# Substitutions in a minibinder against a MaoC-like protein

The target was a MaoC-like domain-containing protein from unclassified Candidatus Rokubacteria. Its site consisted mainly of strands, with neighbouring loop and helix residues.

Target sequence: MPRYYFEDFKVGDAWVFGTWSLSKEEMLAFAREHDPQPIHADEAAAARTPFGGVIASGWQTTLRCIRMFVDGLMAETAGLASPGLDELRWHKPVRAGEVISARAEVIEVGESRSRPDRGRVHFLISGVDAGGEPVMSAKGFFFVARRPPAQP

Starting minibinder, 91 residues: MPAVRANRPRRELRAHRREYSRQYRLPREIRALYDELERLTRRYDVTPREFVRLIDRLQAVQAADARGDDAAVREYARRLRRLIREVARAH

Structure prediction before any mutation:
Amino acid sequence: MPRYYFEDFKVGDAWVFGTWSLSKEEMLAFAREHDPQPIHADEAAAARTPFGGVIASGWQTTLRCIRMFVDGLMAETAGLASPGLDELRWHKPVRAGEVISARAEVIEVGESRSRPDRGRVHFLISGVDAGGEPVMSAKGFFFVARRPPAQP
Amino acid sequence: MPAVRANRPRRELRAHRREYSRQYRLPREIRALYDELERLTRRYDVTPREFVRLIDRLQAVQAADARGDDAAVREYARRLRRLIREVARAH
């Protein structure tokens, strides 16, 4: 049984899910398979750019934060299909060994007139660096079931 | 470490400390930081936004400690203590 239903979410609710980091080897492997831009996948080429070395694919940073969001919250939530993200931003580079914190905040809740068994929760999902500045942020709506009727 | 919900800072901090202590020995530096955070949340009505920032910084210290990165532990602990003072001044 899910722990959380639509009624359990209010604007301003916030979570910290923990931290992650990436080794250079993890960054290169991901980039070579999924996002083989030279700044992500090729140490020699990246060294010649203003970055001075490889930086993580934004997709990889996003998946790390999403995984922690899922593990820490949505796996225990009566979630329904989501239409996707309405915003995704990669604010600054992430380098090997940097410690990134994953967090989320509820920025909007809404009713569903066409589907009264659910509501819509708008999350801001973020990865932030040790200084507290965002490296990645995403906004997405998740449909969440209402708590089933119950008798005492 | 389980997710930390920022709606009840005192309760969530105690739970966070309890779970961390179960998984790890509580090094002197991290114990001191928990003591400081517990004093802060006991004395002031720390907001959810403030609490998220505090937990972010604490978890950075904990991750650095788990890696054995003593220089990062010192730097991140210093940043967390600065944030604690900033939060205290705001109240």

Every structure and binding outcome here was computed rather than measured. Each trial modified the current lead, initially the starting design.

## Trial 1: methionine in place of Ala3

Binder Ala3, in the N-terminal loop, rested against target Phe17 and Gly72. Methionine was expected to weaken the complex and was not kept. No reliable pose emerged; the longer side chain may have lacked room.

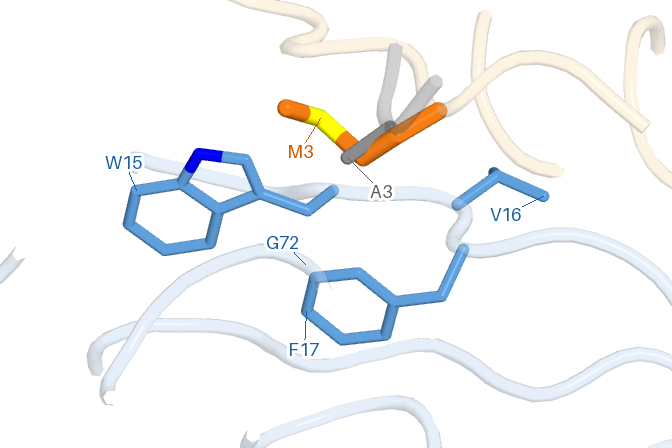
Methionine (orange) in place of Ala3 (gray), with target Trp15, Val16, Phe17 and Gly72 (blue). Throughout, dashed lines are the polar contacts of just the one model drawn; a bond that most other predictions lack is treated as absent in the text.

## Trial 2: glycine in place of Ala3

Glycine removed the methyl group that met target Phe17 and Gly72. Predicted binding deteriorated, so alanine stayed. The pose was uncertain, but lost packing and a floppier loop were plausible causes.

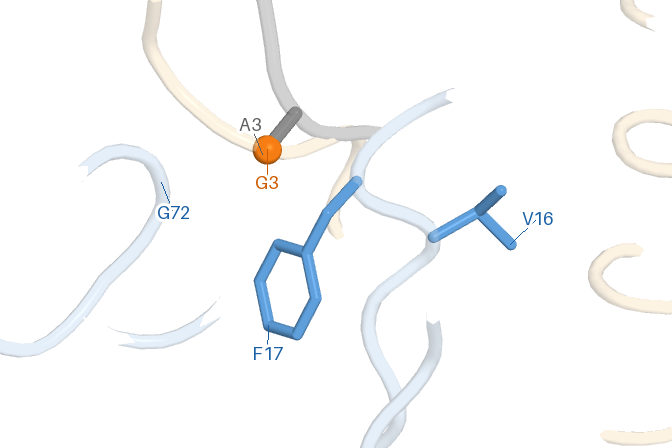
Glycine in place of Ala3, with target Val16, Phe17 and Gly72.

## Trial 3: phenylalanine in place of Asp56

Asp56, on the binder's third helix, hydrogen-bonded to target Ser101 and formed a salt bridge with target Arg103. With phenylalanine, predicted affinity fell, and the variant was dropped. It could not be placed reliably, perhaps because an aromatic ring could supply neither polar interaction.

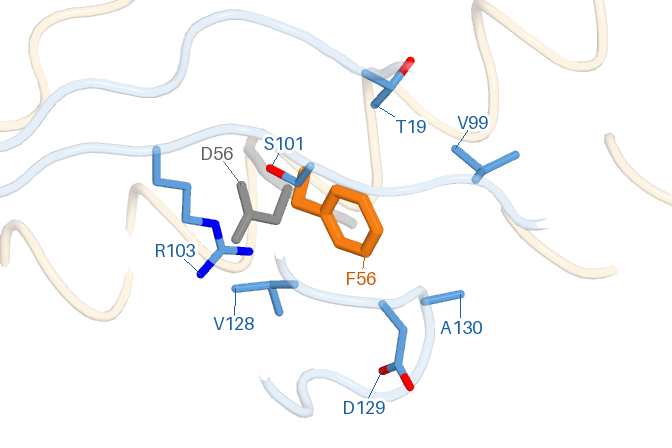
Phenylalanine in place of Asp56, with target Ser101, Arg103 and their neighbours.

## Trial 4: leucine in place of Val52, histidine in place of Arg53

On the same helix, Val52 nestled against target Ala14, Val16 and Arg103, while Arg53 only grazed that arginine. The variant's modelled grip loosened, and neither substitution was kept. Its geometry was unresolved, and this trial alone could not apportion the loss.

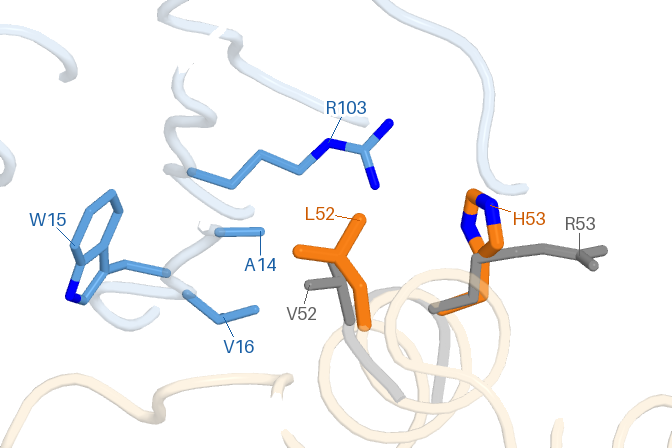
Leucine in place of Val52 and histidine in place of Arg53, with target Ala14, Val16 and Arg103.

## Trial 5: asparagine in place of Arg5

Binder loop residue Arg5 hydrogen-bonded to the backbone of target Asp8, paired with target Asp13 and lay against target Trp15. Asparagine was expected to leave the complex about as stable, and the current lead stood. Asn5 only brushed target Tyr4, Ala14 and Trp15, but binder Asn7 gained a hydrogen bond to target Asp13, which may have compensated.

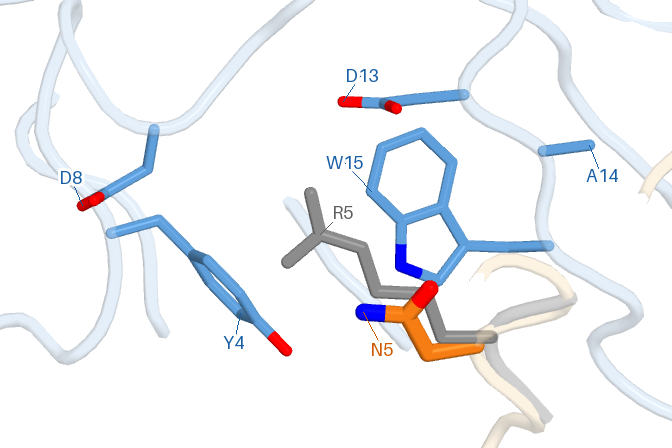
Asparagine in place of Arg5, with target Tyr4, Asp8, Asp13, Ala14 and Trp15.

## Trial 6: leucine in place of Val52

The valine touching target Ala14, Val16 and Arg103 was now replaced alone. Computed binding deteriorated, and valine was retained. Leucine was thus unfavorable even without the histidine. No dependable pose resulted, though its extra length may have crowded the target's strands.

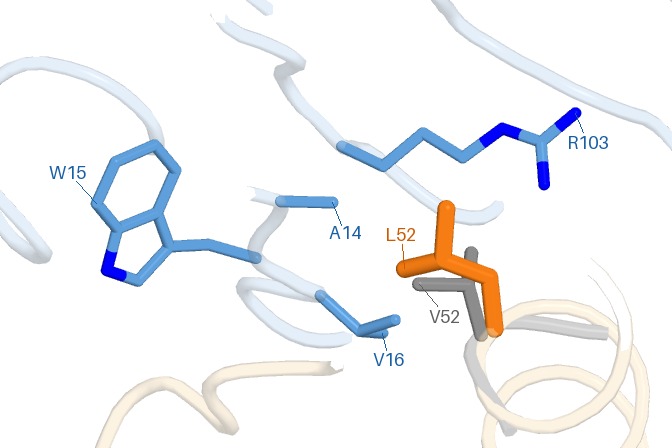
Leucine in place of Val52, with target Ala14, Val16 and Arg103.

## Trial 7: valine in place of Arg53, serine in place of Arg57

Both third-helix arginines made only glancing contact, Arg53 with target Arg103 and Arg57 with the target loop from Ala130 to Gly132. With these substitutions, predicted affinity fell, and both were discarded. The binding mode was uncertain, and such faint original contacts did not explain the loss.

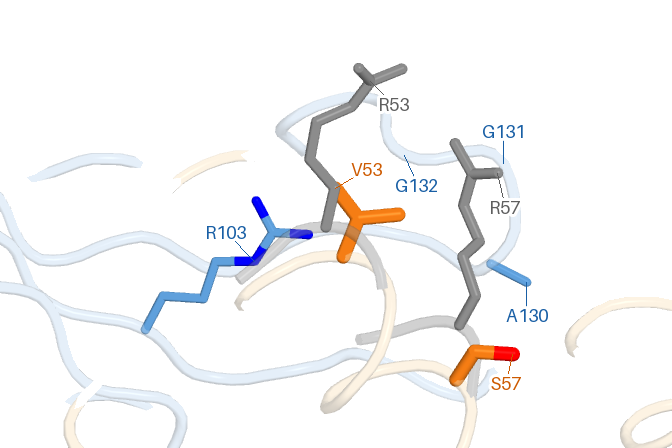
Valine in place of Arg53 and serine in place of Arg57, with target Arg103, Ala130, Gly131 and Gly132.

## Trial 8: tyrosine in place of Val4

Binder Val4, in the loop, shared a backbone hydrogen bond with target Val16. The tyrosine variant's predicted grip loosened, so valine stayed. No trustworthy pose was obtained. Valine favors an extended backbone, which may have helped this pairing.

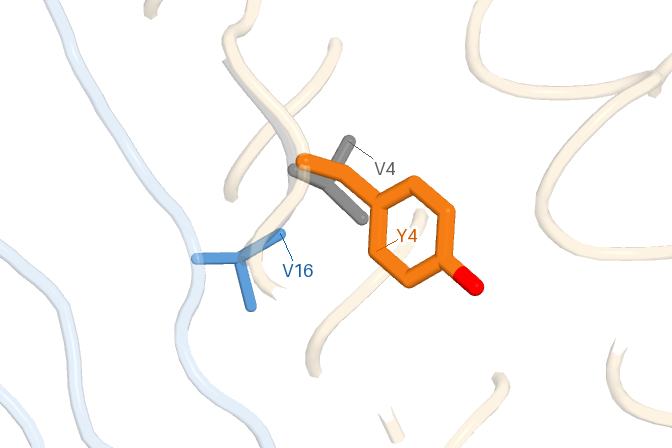
Tyrosine in place of Val4, with target Val16.

## Trial 9: asparagine in place of Arg49

Arg49, early in the binder's third helix, formed a salt bridge with target Glu105. Asparagine was expected to weaken the complex and was set aside. Its placement was unclear; losing the charge pair probably mattered in this background.

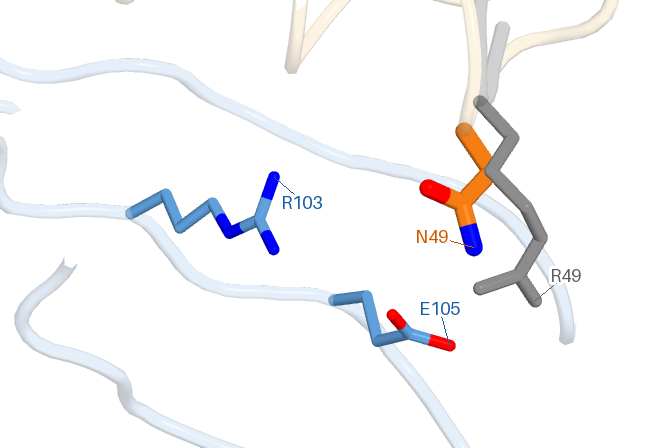
Asparagine in place of Arg49, with target Arg103 and Glu105.

## Trial 10: threonine in place of Pro48

The adjacent binder residue, Pro48, skimmed target Gly12. Modelled binding deteriorated with threonine, and the current lead was unchanged. The variant had no well-defined pose, and the marginal original contact offered no explanation.

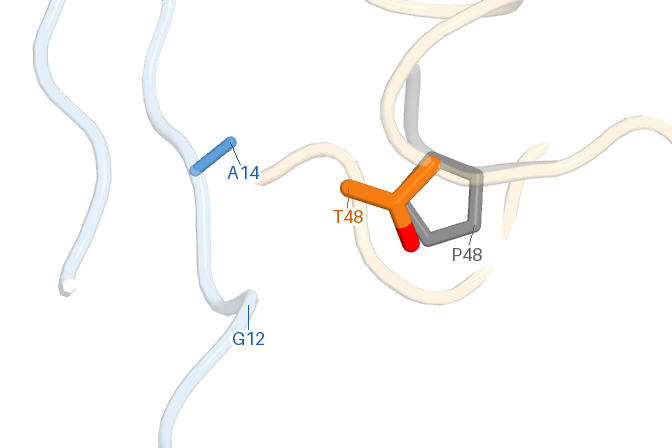
Threonine in place of Pro48, with target Gly12 and Ala14.

## Trial 11: aspartate in place of Ala3

This substitution put a negative charge where alanine met target Phe17 and Gly72. Predicted affinity fell sharply, and alanine remained. No firm pose was found, but stripping water from a carboxylate at a nonpolar patch would probably be costly.

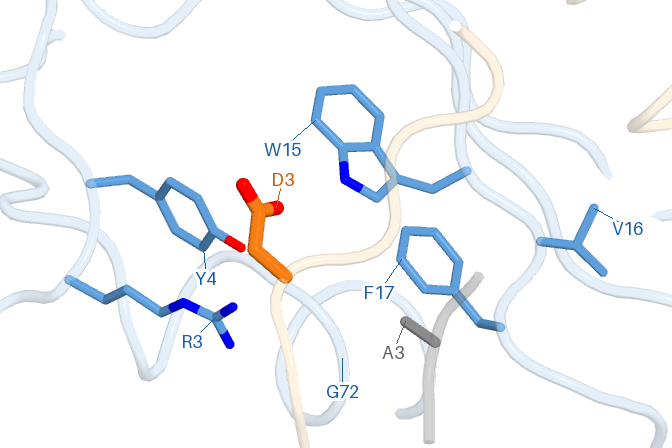
Aspartate in place of Ala3, laid onto the earlier design's pose, with target Phe17, Gly72 and their neighbours.

## Trial 12: glutamate in place of Asp56

Glutamate added a methylene to the acid that engaged target Ser101 and Arg103. The variant's computed grip tightened, and it became the current lead. Glu56 kept the salt bridge to target Arg103 and traded the hydrogen bond for packing against target Val16 and Ser101. Its longer reach probably allowed closer packing without sacrificing the charge pair.

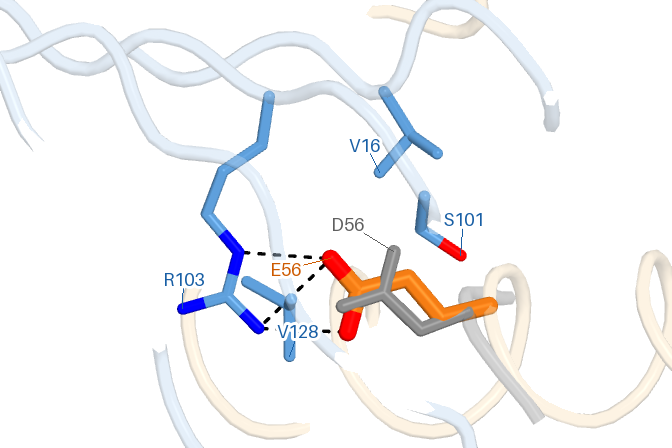
Glutamate in place of Asp56, with target Val16, Ser101 and Arg103.

## Trial 13: threonine in place of Val4, glutamine in place of Glu56

Binder Val4 paired with the backbone of target Val16, while Glu56 touched target Val16 and Ser101 and bridged to target Arg103. Together, the substitutions were expected to weaken the complex greatly, and neither advanced. The pose was unresolved. Neutralizing the acid was a plausible cause, but threonine's share could not be separated.

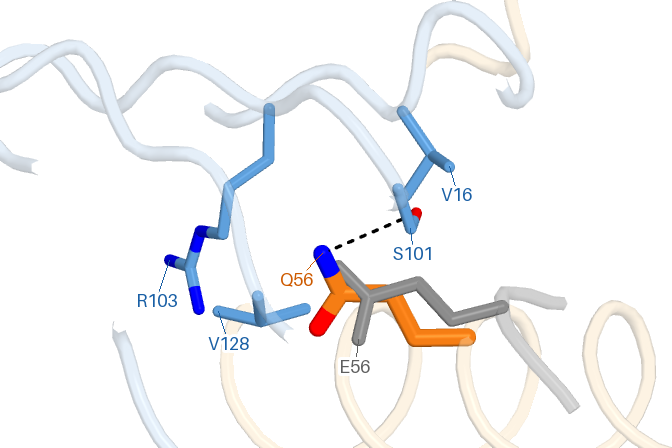
Glutamine in place of Glu56, with target Val16, Ser101 and Arg103.

## Trial 14: leucine in place of Arg5

Binder Arg5 made polar contacts with target Asp8 and Asp13 and leaned on target Trp15. Predicted binding deteriorated with leucine, so arginine stayed. Leu5 kept only the tryptophan contact. Unlike the asparagine variant, this one gained no hydrogen bond nearby, which may explain the difference.

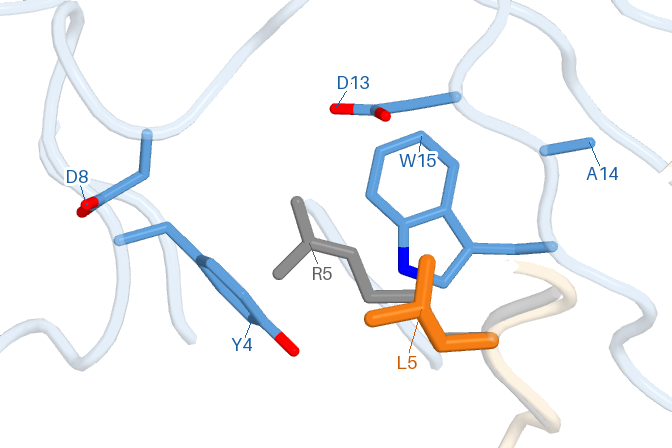
Leucine in place of Arg5, with target Asp8, Asp13 and Trp15.

## Trial 15: alanine in place of Glu56

Alanine shortened the side chain that reached target Val16, Ser101 and Arg103. Modelled affinity fell steeply, and glutamate was retained. Although no reliable pose emerged, the result fitted a need for negative charge opposite the target's arginine.

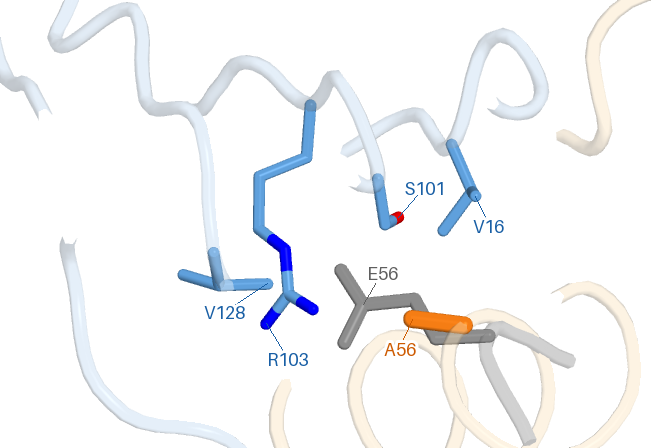
Alanine in place of Glu56, with target Val16, Ser101 and Arg103.

## Trial 16: valine in place of Ala6

Binder loop residue Ala6 sat against target Ala14, their backbones hydrogen-bonded. The valine variant's predicted grip loosened, and it was dropped. Both interactions persisted, so the contacts did not account for the decline.

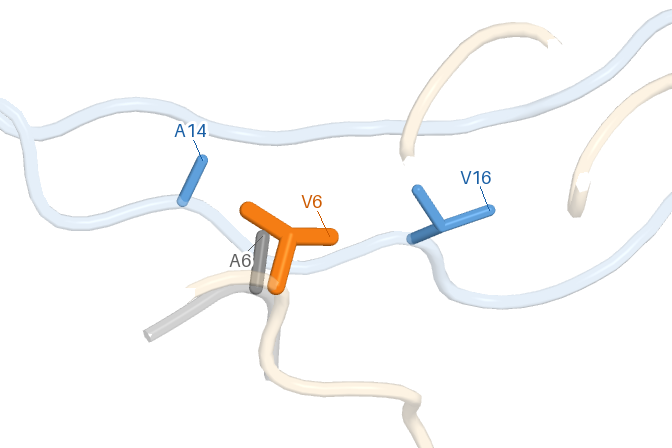
Valine in place of Ala6, with target Ala14 and Val16.

## Trial 17: leucine in place of Ala72

Ala72, on the binder's fourth helix, had no lasting contact with the target. Leucine was expected to strengthen the complex greatly, and this variant became the current lead.

Leu72 made no consistent contact either, but the third helix's interactions changed. Binder Arg57, Gln59 and Arg67 gained hydrogen bonds to the backbones of target Ala130, Gly18 and Gly97, respectively, while binder Arg49 lost its salt bridge with target Glu105. The larger side chain may have altered packing within the binder and so reseated that helix.

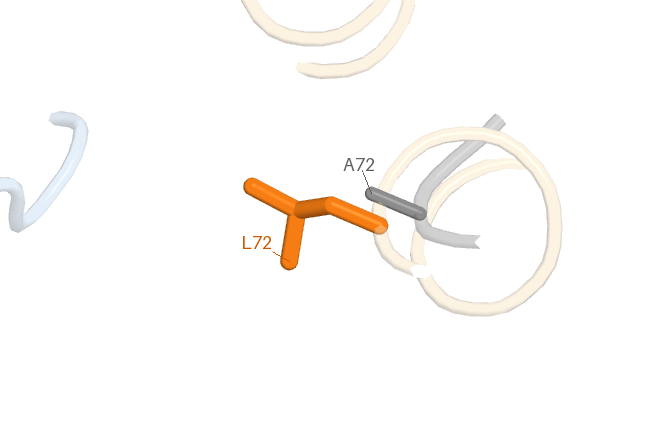
Leucine in place of Ala72, with no target residue near enough to draw.

## Trial 18: histidine in place of Tyr24, threonine in place of Pro48

In the current lead, neither Tyr24, in a loop, nor Pro48 touched the target consistently. Computed binding improved, and both substitutions were carried forward. His24 remained without stable contact, and Thr48 only brushed target Gly12 and Ala14, leaving the gain unexplained. Threonine alone had been unfavorable in trial 10, so the histidine, the changed background or their combination could have made the difference.

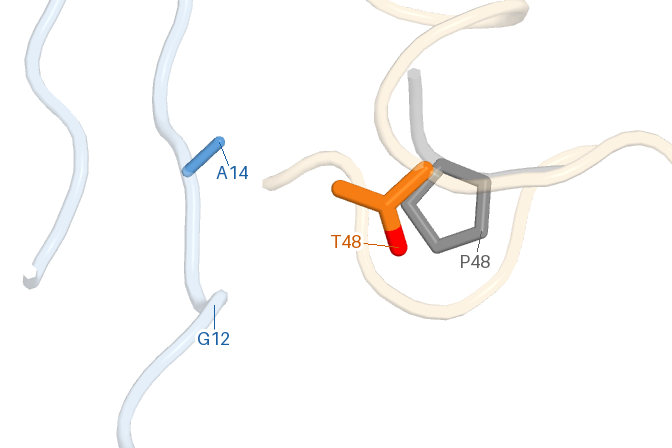
Threonine in place of Pro48, with target Gly12 and Ala14.

## The resulting design

The best design came from trial 18 and was predicted to bind far better than the start, with a confidently modelled interface. It carried histidine in place of Tyr24, threonine in place of Pro48, glutamate in place of Asp56 and leucine in place of Ala72.

Final sequence: MPAVRANRPRRELRAHRREYSRQHRLPREIRALYDELERLTRRYDVTTREFVRLIERLQAVQAADARGDDALVREYARRLRRLIREVARAH

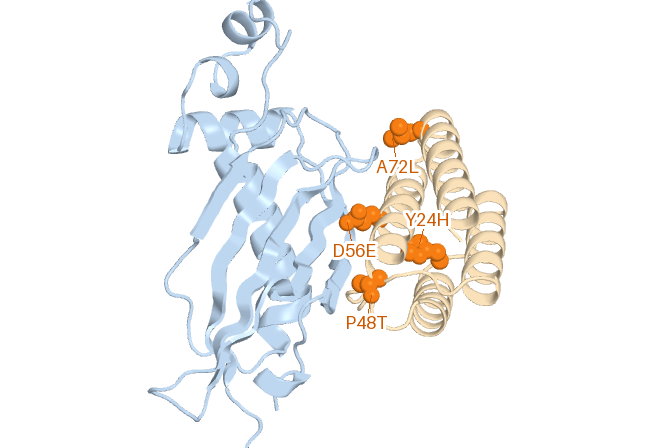
The whole final complex, with the target pale blue, the binder pale orange and side chains differing from the start as orange spheres.

## What this target wanted from a binder

The predictions favored an N-terminal loop whose Val4 and Ala6 paired backbone to backbone with target Val16 and Ala14. Binder position 3 suited alanine, small and nonpolar, against target Phe17 and Gly72. Position 5 suited arginine, with asparagine comparable, apparently because both left the loop a polar link to target Asp13.

The third helix carried most of the remaining interface. Position 56 called for an acid opposite target Arg103, preferably glutamate, while binder Val52 and Ile55 covered target Val16. Binder Arg57, Gln59 and Arg67 supplied hydrogen bonds to the target backbone, and binder Ala63, with Tyr76 from the fourth helix, met target Val99. Away from direct contact, the predictions strongly favored leucine over alanine at binder position 72.

The models argued against glycine, methionine or aspartate at position 3, the bulkier residues tried at 4, 6 and 52, leucine at 5, and removing the charge at 56. Positions 48 and 49 appeared to depend on context: threonine at 48 was favored only alongside other substitutions, and although replacing Arg49 was unfavorable early, the best design did without its salt bridge.